The site on small ribosomal subunit protein bS6 from Ignavibacteria poses a problem of mixed chemistry. Its strands and loops set aromatic and aliphatic side chains beside charged ones, so a binder has to cover greasy surface while offering partners to polar groups that would otherwise face water.

Target sequence: MSNNIYESAVLINAVLDDEQIQSQVSKIKDAITSNNGVIKEIEDWGRKRLAYPINKSKIGYYVFYRYEAQNTTIAKLERMFNLDEQILRYLTLKLDNNALEYLEQKKSEAAKKVEEEEKSNSPTEKQADSSDDKEQKDV

Starting nanobody: EVQLVESGGGLVQPGGSLTLSCAASGFTISDYHFAWYRQAPGKKRELVAFIFDDGAPAYMDSVKGRFTISRDNAKNSVYLQMNSLRAEDTAVYYCAAAEDGSSDASWGQGTLVTVSS

Co-folded model of the target and the binder:
């Protein structure tokens, strides 16, 4: 049983006040976790001017959820999004396995490059301060 | 076969500009939402900007006012205009597309943007 990583961008009706908006943010979080999803990150982008009005509103409130879930969880979540009058739009993206492999490749290449730079630049910045040189007295 | 191909990445000085393109083939983009993601070495992939099928855009705070996402359905392409570039914008940038009700997304291969003096 493998979980996939998803990101959902959700546009909430910005006529709601801040408390109501936070209630909607929590409702979505709870829906993810109640359907066996695991929240990795919630990113609040806040109120944004819309390029075109939606339901006569020119301002929306964007929240992003990154979570692990099974594919079947997504269908349930999007059904809930469609039924919620305060959710104006949404977009769910599954992270690509090839992109994840490409990322690991880039990390490995970056680590190699850092090692090569450290070899070519070798100042030892030791500031061993635990024991002072008492400045051996010669006189 | 659905494909997204990013282009336009490169090396640029701080304060400079780049335009990224995402060309779609194998489908018509008119019913699709698009997003630009970026990922720097050792960091999680982060959503930078997205644009709904009707052209409504949104941006993360750190790029607001500097980046502009746009779509041209006639050219079957999506763009990210990046101005006033900063070192922290250095990353591989990915284009992604999805439509409502789909559990899968289409991803491009990524294009590298390096901002360095």
């Amino acid at each position: 049983m493998s979980n996939n990583i998803y990101e959902s961008a959700v546009l909430i009706n910005a006529v709601l006040d801040d408390e109501q908006i936070q209630s909607q943010v929590s409702k979505i979080k709870d829906a993810i976790t109640s359907n066996n999803g695991v929240i990795k990150e919630i990113e609040d982008w806040g109120r944004k001017r819309l390029a075109y009005p939606i339901n006569k509103s020119k301002i929306g409130y964007y929240v992003f959820y990154r979570y692990e879930a099974q594919n079947t969880t997504i269908a349930k979540l999007e059904r809930m999004f469609n039924l919620d009058e305060q959710i104006l739009r949404y977009l769910t993206l599954k992270l690509d396995n090839n992109a994840l492999e490409y990322l690991e490749q880039k990390k490995s290449e970056a680590a190699k490059k850092v090692e090569e730079e450290e070899k070519s630049n070798s100042p030892t910045e030791k500031q061993a301060d635990s024991s002072d040189d008492k400045e051996q007295k010669d006189v | 076969e659905v494909q997204l191909v990013e282009s336009g990445g490169g090396l640029v000085q701080p304060g400079g500009s780049l335009t990224l393109s995402c060309a779609a083939s194998g489908f018509t983009i008119s019913d699709y939402h698009f997003a630009w993601y970026r990922q720097a070495p050792g960091k999680k992939r982060e959503l930078v900007a997205f644009i709904f099928d009707d052209g409504a855009p949104a941006y993360m705070d750190s790029v607001k006012g500097r980046f502009t996402i746009s779509r041209d359905n006639a050219k079957n392409s999506v763009y990210l205009q990046m101005n006033s570039l900063r070192a922290e914008d250095t990353a591989v940038y990915y284009c992604a597309a999805a439509e409502d009700g789909s559990s899968d997304a289409s991803w491009g291969q990524g294009t590298l943007v390096t901002v360095s003096s």

All structures here are predicted, and each outcome comes from comparing modelled interfaces, with nothing measured. Numbering is sequential along each chain and follows no antibody scheme. Each round edits the baseline, the best binder so far.

Round 1 tries A58Y in CDR2, and predicted affinity falls. The alanine rests against target Y62, whereas the tyrosine variant cannot be placed reliably. A large ring may simply lack room here. The starting design remains the baseline.

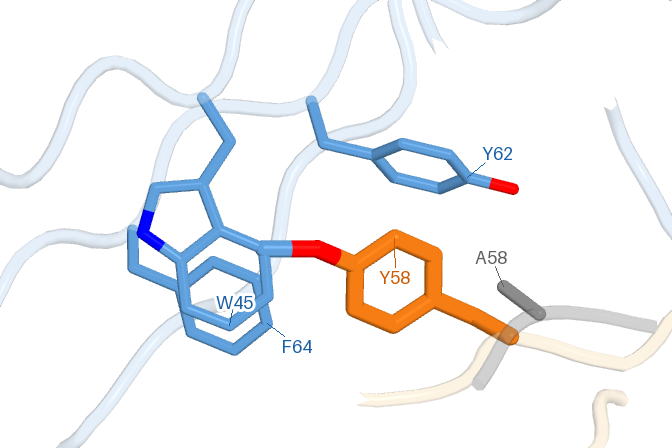
A58Y beside target W45, Y62 and F64, with the old side chain in gray, the new one in orange and target residues in blue. These views use one predicted model apiece and draw its polar contacts as dashes; only those that persist from model to model count as bonds in the text.

Round 2 pairs A35W in CDR1 with F50I in CDR2, and the modelled interface deteriorates. Binder F50 lies across target A9, W45, Y62, F64 and L91, while A35 only grazes target L93. The variant has no dependable pose, so lost aromatic packing and crowding by tryptophan both remain possible causes. Neither edit is kept.

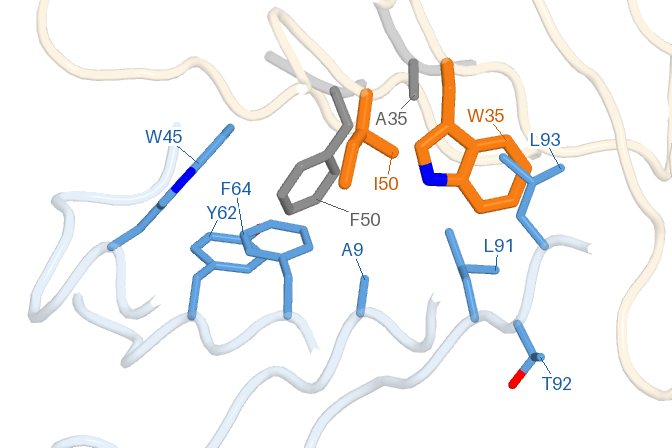
F50I and A35W among target A9, W45, Y62, F64, L91 and L93.

In round 3, A58V in CDR2 and A98V in CDR3 leave predicted affinity about level. V58 reaches target W45 as well as Y62, and V98 settles against target L93. Binder S103 trades its hydrogen bond to target N71 for contact with T92. The extra packing brings no clear benefit, and the baseline stands.

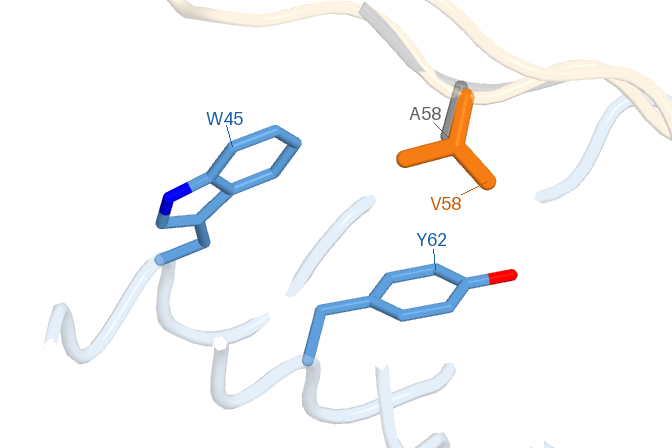
A58V near target W45 and Y62, with the old binder laid onto the new pose.

Round 4, H33P in CDR1, is expected to hurt. The histidine leans on target L91, and with proline the binding arrangement becomes uncertain. Proline removes the imidazole and constrains the backbone, either of which could unsettle the loop. H33 stays.

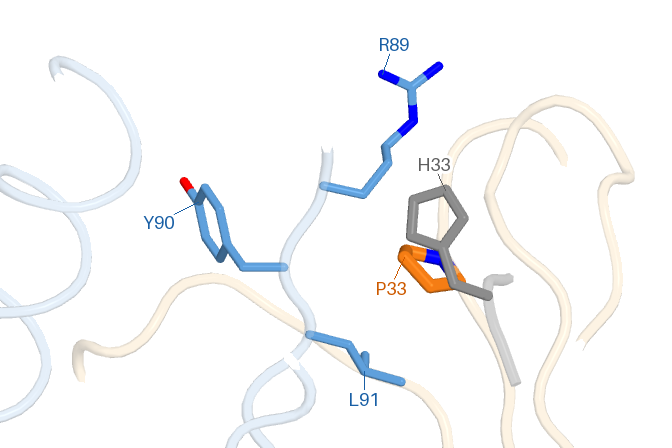
H33P alongside target R89, Y90 and L91.

Round 5 combines Y59L in CDR2 with S103V in CDR3, and the modelled interface is essentially unchanged in quality. Position 59 only skims target W45 with either side chain. V103 replaces the hydrogen bond to target N71 with packing against N71 and I74, plausibly an even exchange. The edits are set aside.

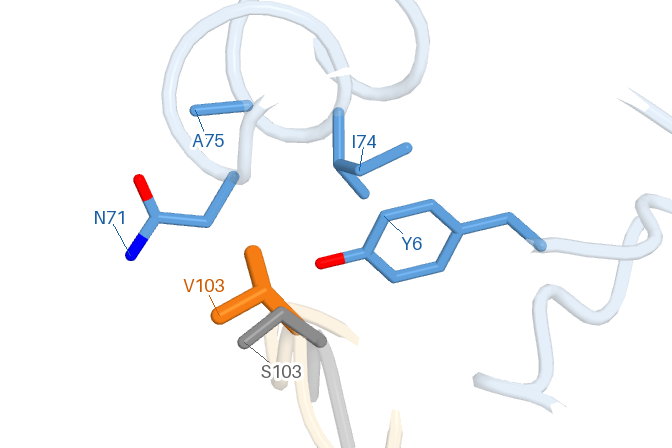
S103V with target Y6, N71, I74 and A75.

Round 6 makes A35F and F50W, which are predicted to weaken binding. Both add bulk, at the slight contact with target L93 and in the hydrophobic patch under binder F50. No trustworthy pose emerges, so overfilling is only an inference. The baseline holds.

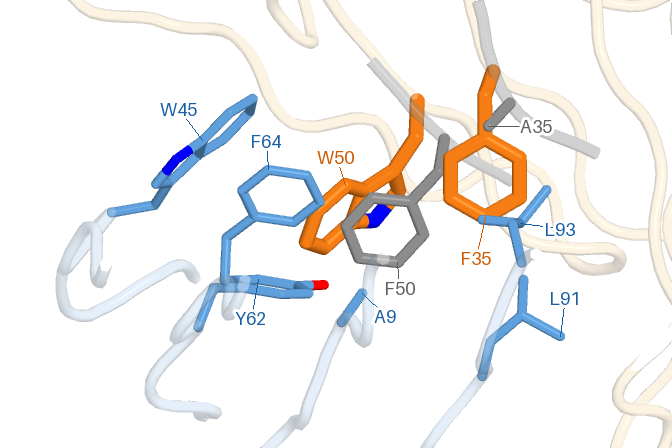
F50W and A35F amid target A9, W45, Y62, F64, L91 and L93.

With F50Y and A98Y in round 7, predicted affinity falls sharply. The new contacts cannot be read with confidence. A hydroxyl may suit the greasy surroundings of binder F50 poorly, or a ring may not fit where A98 brushes target L91, T92 and L93. Both edits are dropped.

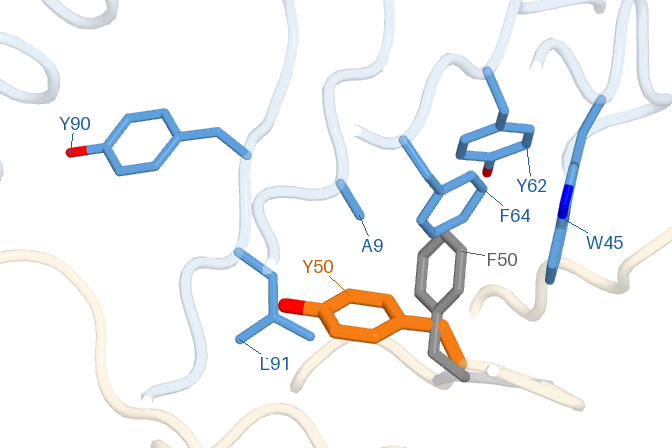
F50Y laid onto the earlier design's pose, near target A9, W45, Y62, F64 and L91.

Round 8 introduces A56I in CDR2 and S102N in CDR3, and predicted affinity rises. Where alanine hardly reaches target A51, isoleucine nestles against target loop residues Y52 and I54. Position 102 stays marginal near target E78, and binder D53 loses its salt bridge to target R89. The hydrophobic packing is the likelier source of the gain, though the edits are not separated. Both enter the baseline.

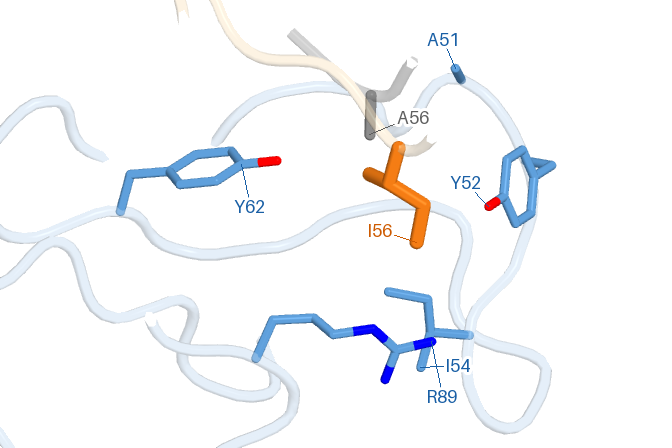
A56I next to target A51, Y52, I54, Y62 and R89.

Round 9 puts G101R and A105E into CDR3, and the modelled interface deteriorates. Position 101 loses its backbone hydrogen bond to target E78. E105 keeps alanine's contacts with target L93 and K94 and adds a hydrogen bond to the K94 backbone. Elsewhere, CDR2 packing rearranges and binder D61 loses its salt bridge to target K48. The losses appear to outweigh the gains, and the pair is discarded.

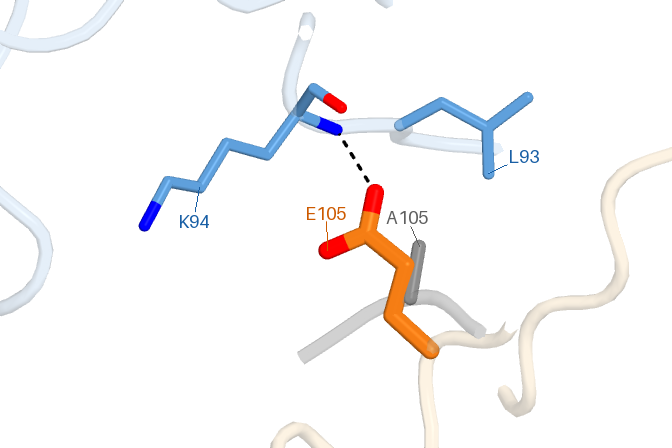
A105E beside target L93 and K94.

In round 10, D54N in CDR2 with A97V in CDR3 is expected to hurt badly. Binder D54 forms a salt bridge with target R89, which a neutral amide cannot reproduce, and A97 sits at the edge of target L93. Lost charge is a plausible cause, but the variant has no reliable pose and the valine may contribute. Nothing carries forward.

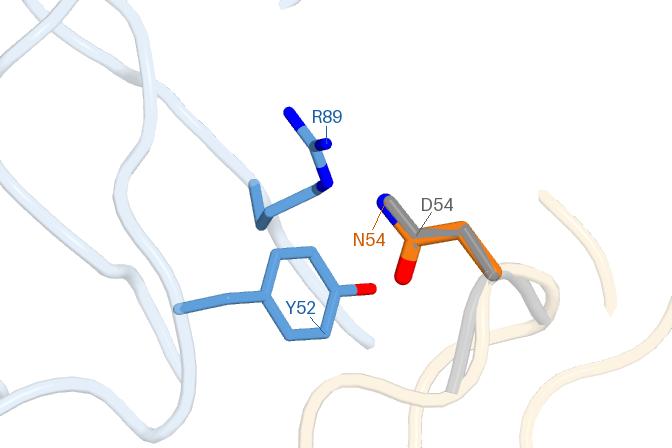
D54N laid onto the earlier design's pose, with target Y52 and R89.

Round 11 tests H33W with I56L, and predicted affinity falls. Tryptophan retains histidine's contact with target L91. Leucine lies against target L50 and A51 instead of Y52 and I54, suggesting that side-chain branching matters here, although the larger ring at 33 could share the cost. The baseline is unchanged.

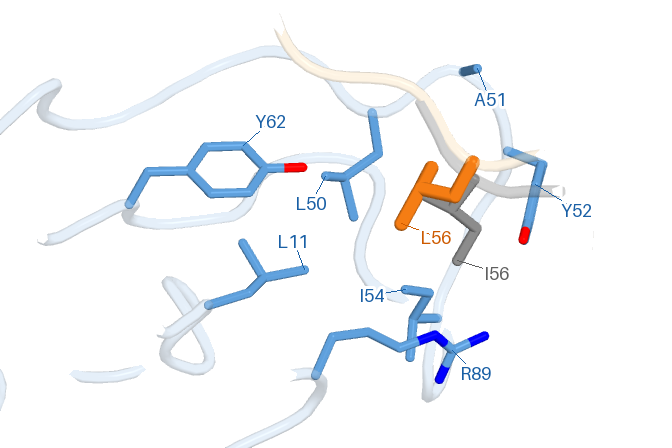
I56L among target L50, A51, Y52 and I54.

Round 12 edits CDR2 neighbors, D54I and G55W, and the modelled interface deteriorates severely. Isoleucine cannot maintain the salt bridge to target R89, and tryptophan replaces a glycine that just brushes target Y52. The variant's placement is unresolved, leaving lost charge and loop strain as guesses. Neither edit is retained.

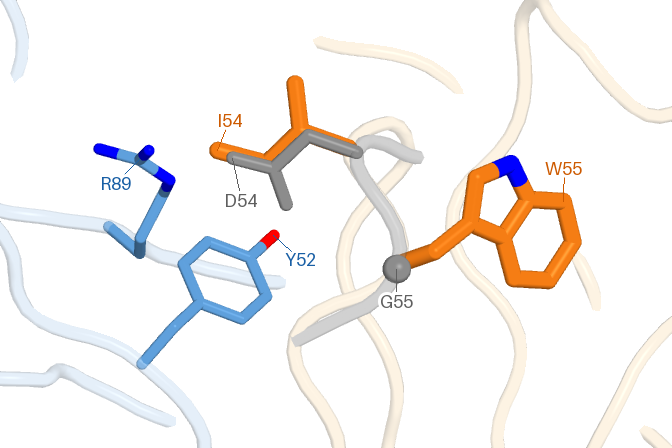
D54I and G55W laid onto the earlier design's pose, near target Y52 and R89.

F52L, the single CDR2 edit of round 13, is predicted to weaken binding. Phenylalanine contacts target R89 and Y90, while leucine keeps only R89. The pose shifts, separating binder P57 from target A51 and binder D100 from target Y90. The broad ring seems to help seat the nanobody, and it stays.

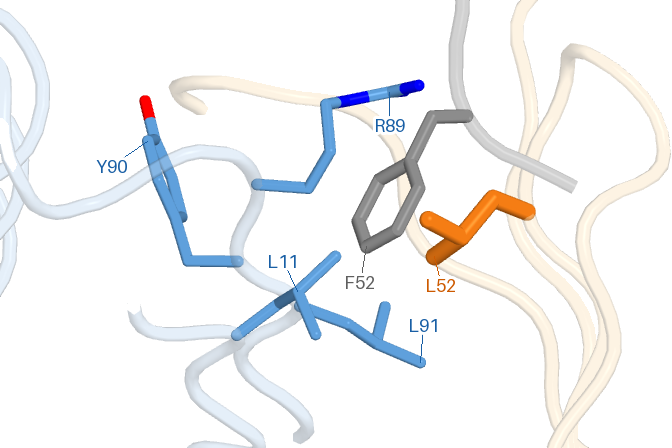
F52L with target L11, R89, Y90 and L91.

Round 14 tries A58G, and the modelled interface improves. Glycine gives up most of alanine's contact with target Y62, but the backbone of neighboring binder P57 now hydrogen bonds to that tyrosine. Binder H33 also gains a hydrogen bond to the target Y90 backbone, and binder F52 meets target L91. Removing the methyl probably lets CDR2 settle more favorably. G58 joins the baseline.

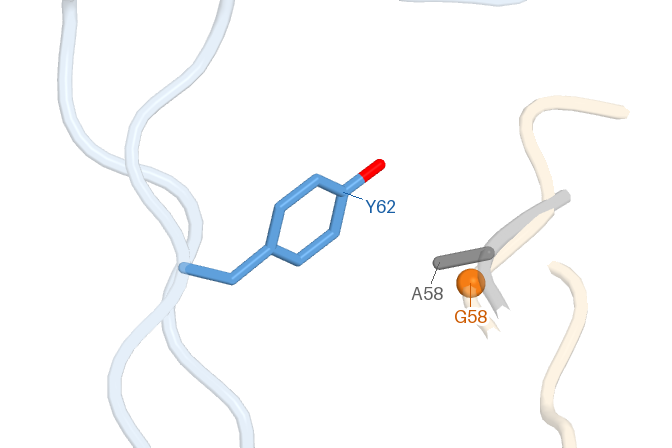
A58G beside target Y62.

Round 15 brings D54S and N102D, and predicted affinity falls steeply. Binder D54 now packs against and hydrogen bonds to target Y52, besides pairing with target R89; serine scarcely reaches either. Position 102 remains at the fringe of target E78. The contacts point to the loss of D54, though repulsion from the new acid at 102 is possible. Both edits are rejected.

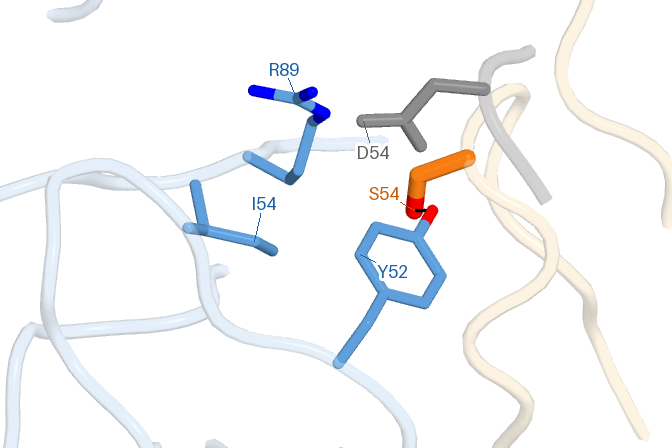
D54S near target Y52, I54 and R89.

In round 16, D53Y in CDR2 and A105Q in CDR3 are predicted to strengthen binding. D53 has no steady partner, whereas tyrosine lies against target R89 and hydrogen bonds to it. Glutamine turns a now faint contact with target L93 and K94 into packing, plus a hydrogen bond to the K94 backbone. Glutamate makes the same contacts in round 9, so they alone do not guarantee a gain. Both edits carry forward, with their shares unknown.

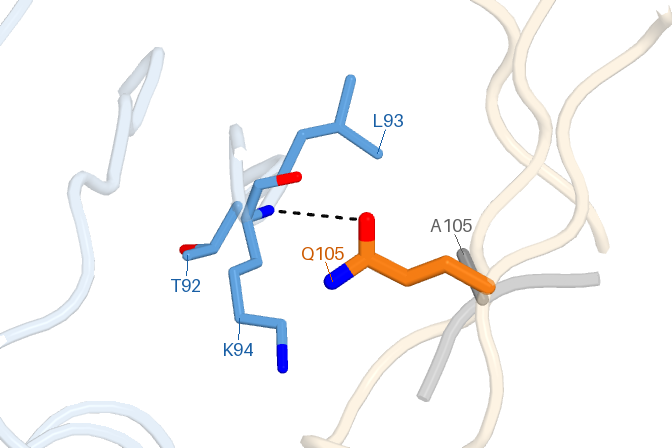
A105Q alongside target T92, L93 and K94.

Round 17 places I56W and P57Y in CDR2, and the modelled interface deteriorates greatly. Tryptophan keeps isoleucine's contacts with target L50, Y52 and I54 and adds L11. Y57 touches target A51 but lacks the backbone hydrogen bond to target Y62. Binder H33 loses its bond to target Y90, and binder F50 leaves target A9 and L91, as if the added bulk pries the center apart. The baseline stands.

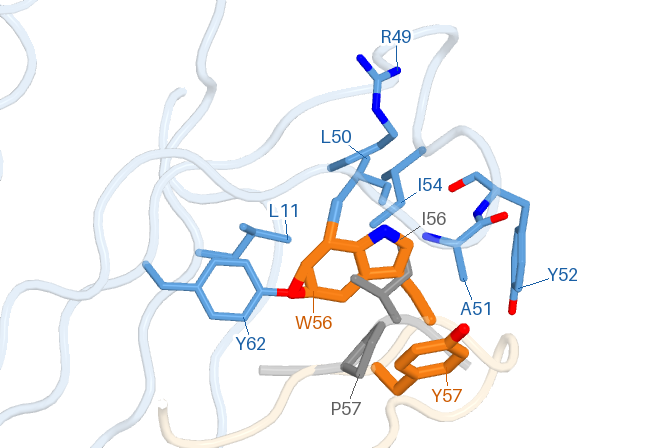
I56W and P57Y among target L11, L50, A51, Y52, I54 and Y62.

Round 18 combines F52L with Q105G, and predicted affinity falls a long way. Leucine holds target R89 but loses L11 and Y90, while glycine gives up the packing and hydrogen bond at target L93 and K94. Binder H33 and F50 lose contacts too. New contacts from binder A98 and S103 apparently fail to compensate. F52L is already unfavorable alone, and Q105G may deepen the loss. Neither is kept.

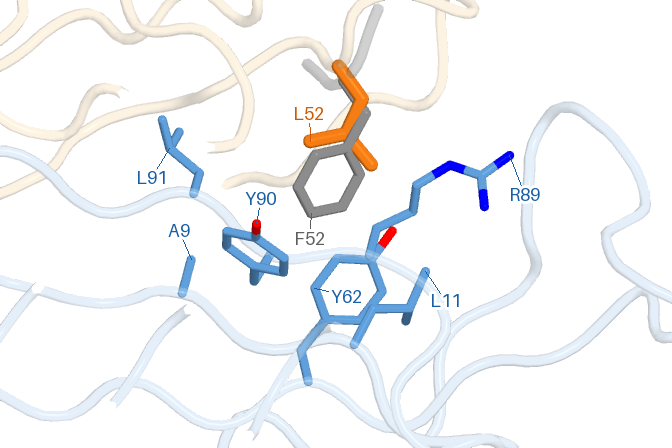
F52L amid target L11, R89, Y90 and L91.

The best design is the round 16 baseline, carrying D53Y, A56I, A58G, S102N and A105Q. Its modelled interface is far better than the starting one, though predicted with only moderate confidence.

Final nanobody: EVQLVESGGGLVQPGGSLTLSCAASGFTISDYHFAWYRQAPGKKRELVAFIFYDGIPGYMDSVKGRFTISRDNAKNSVYLQMNSLRAEDTAVYYCAAAEDGNSDQSWGQGTLVTVSS

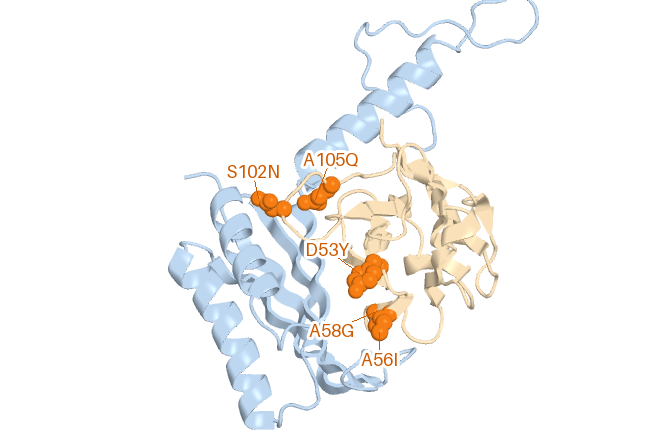
The whole final complex, with the target in pale blue, the binder in pale orange and side chains that differ from the start as orange spheres.

The predictions favor a binder with an aromatic center over the target's strands: F50 on target A9, W45, Y62 and L91, F52 on target L11, R89 and Y90, and H33 against target L91 and the Y90 backbone. Framework residues Y37, L47, M60 and W107 extend that surface but remain untested. Around the center, the favored design has acidic D54 and aromatic Y53 at target R89, branched I56 against the target's L50, Y52 and I54 loop, glycine at 58, and a glutamine at 105 long enough to reach the target K94 backbone.

The predictions disfavor leucine at binder position 52, proline at 33 and tyrosine at 58. On the less direct evidence of paired edits, they also discourage replacing F50, removing the charge at 54, or crowding large rings into positions 35, 55 to 57 and 98. Added contact appears useful only when the central packing and the polar bonds around it survive.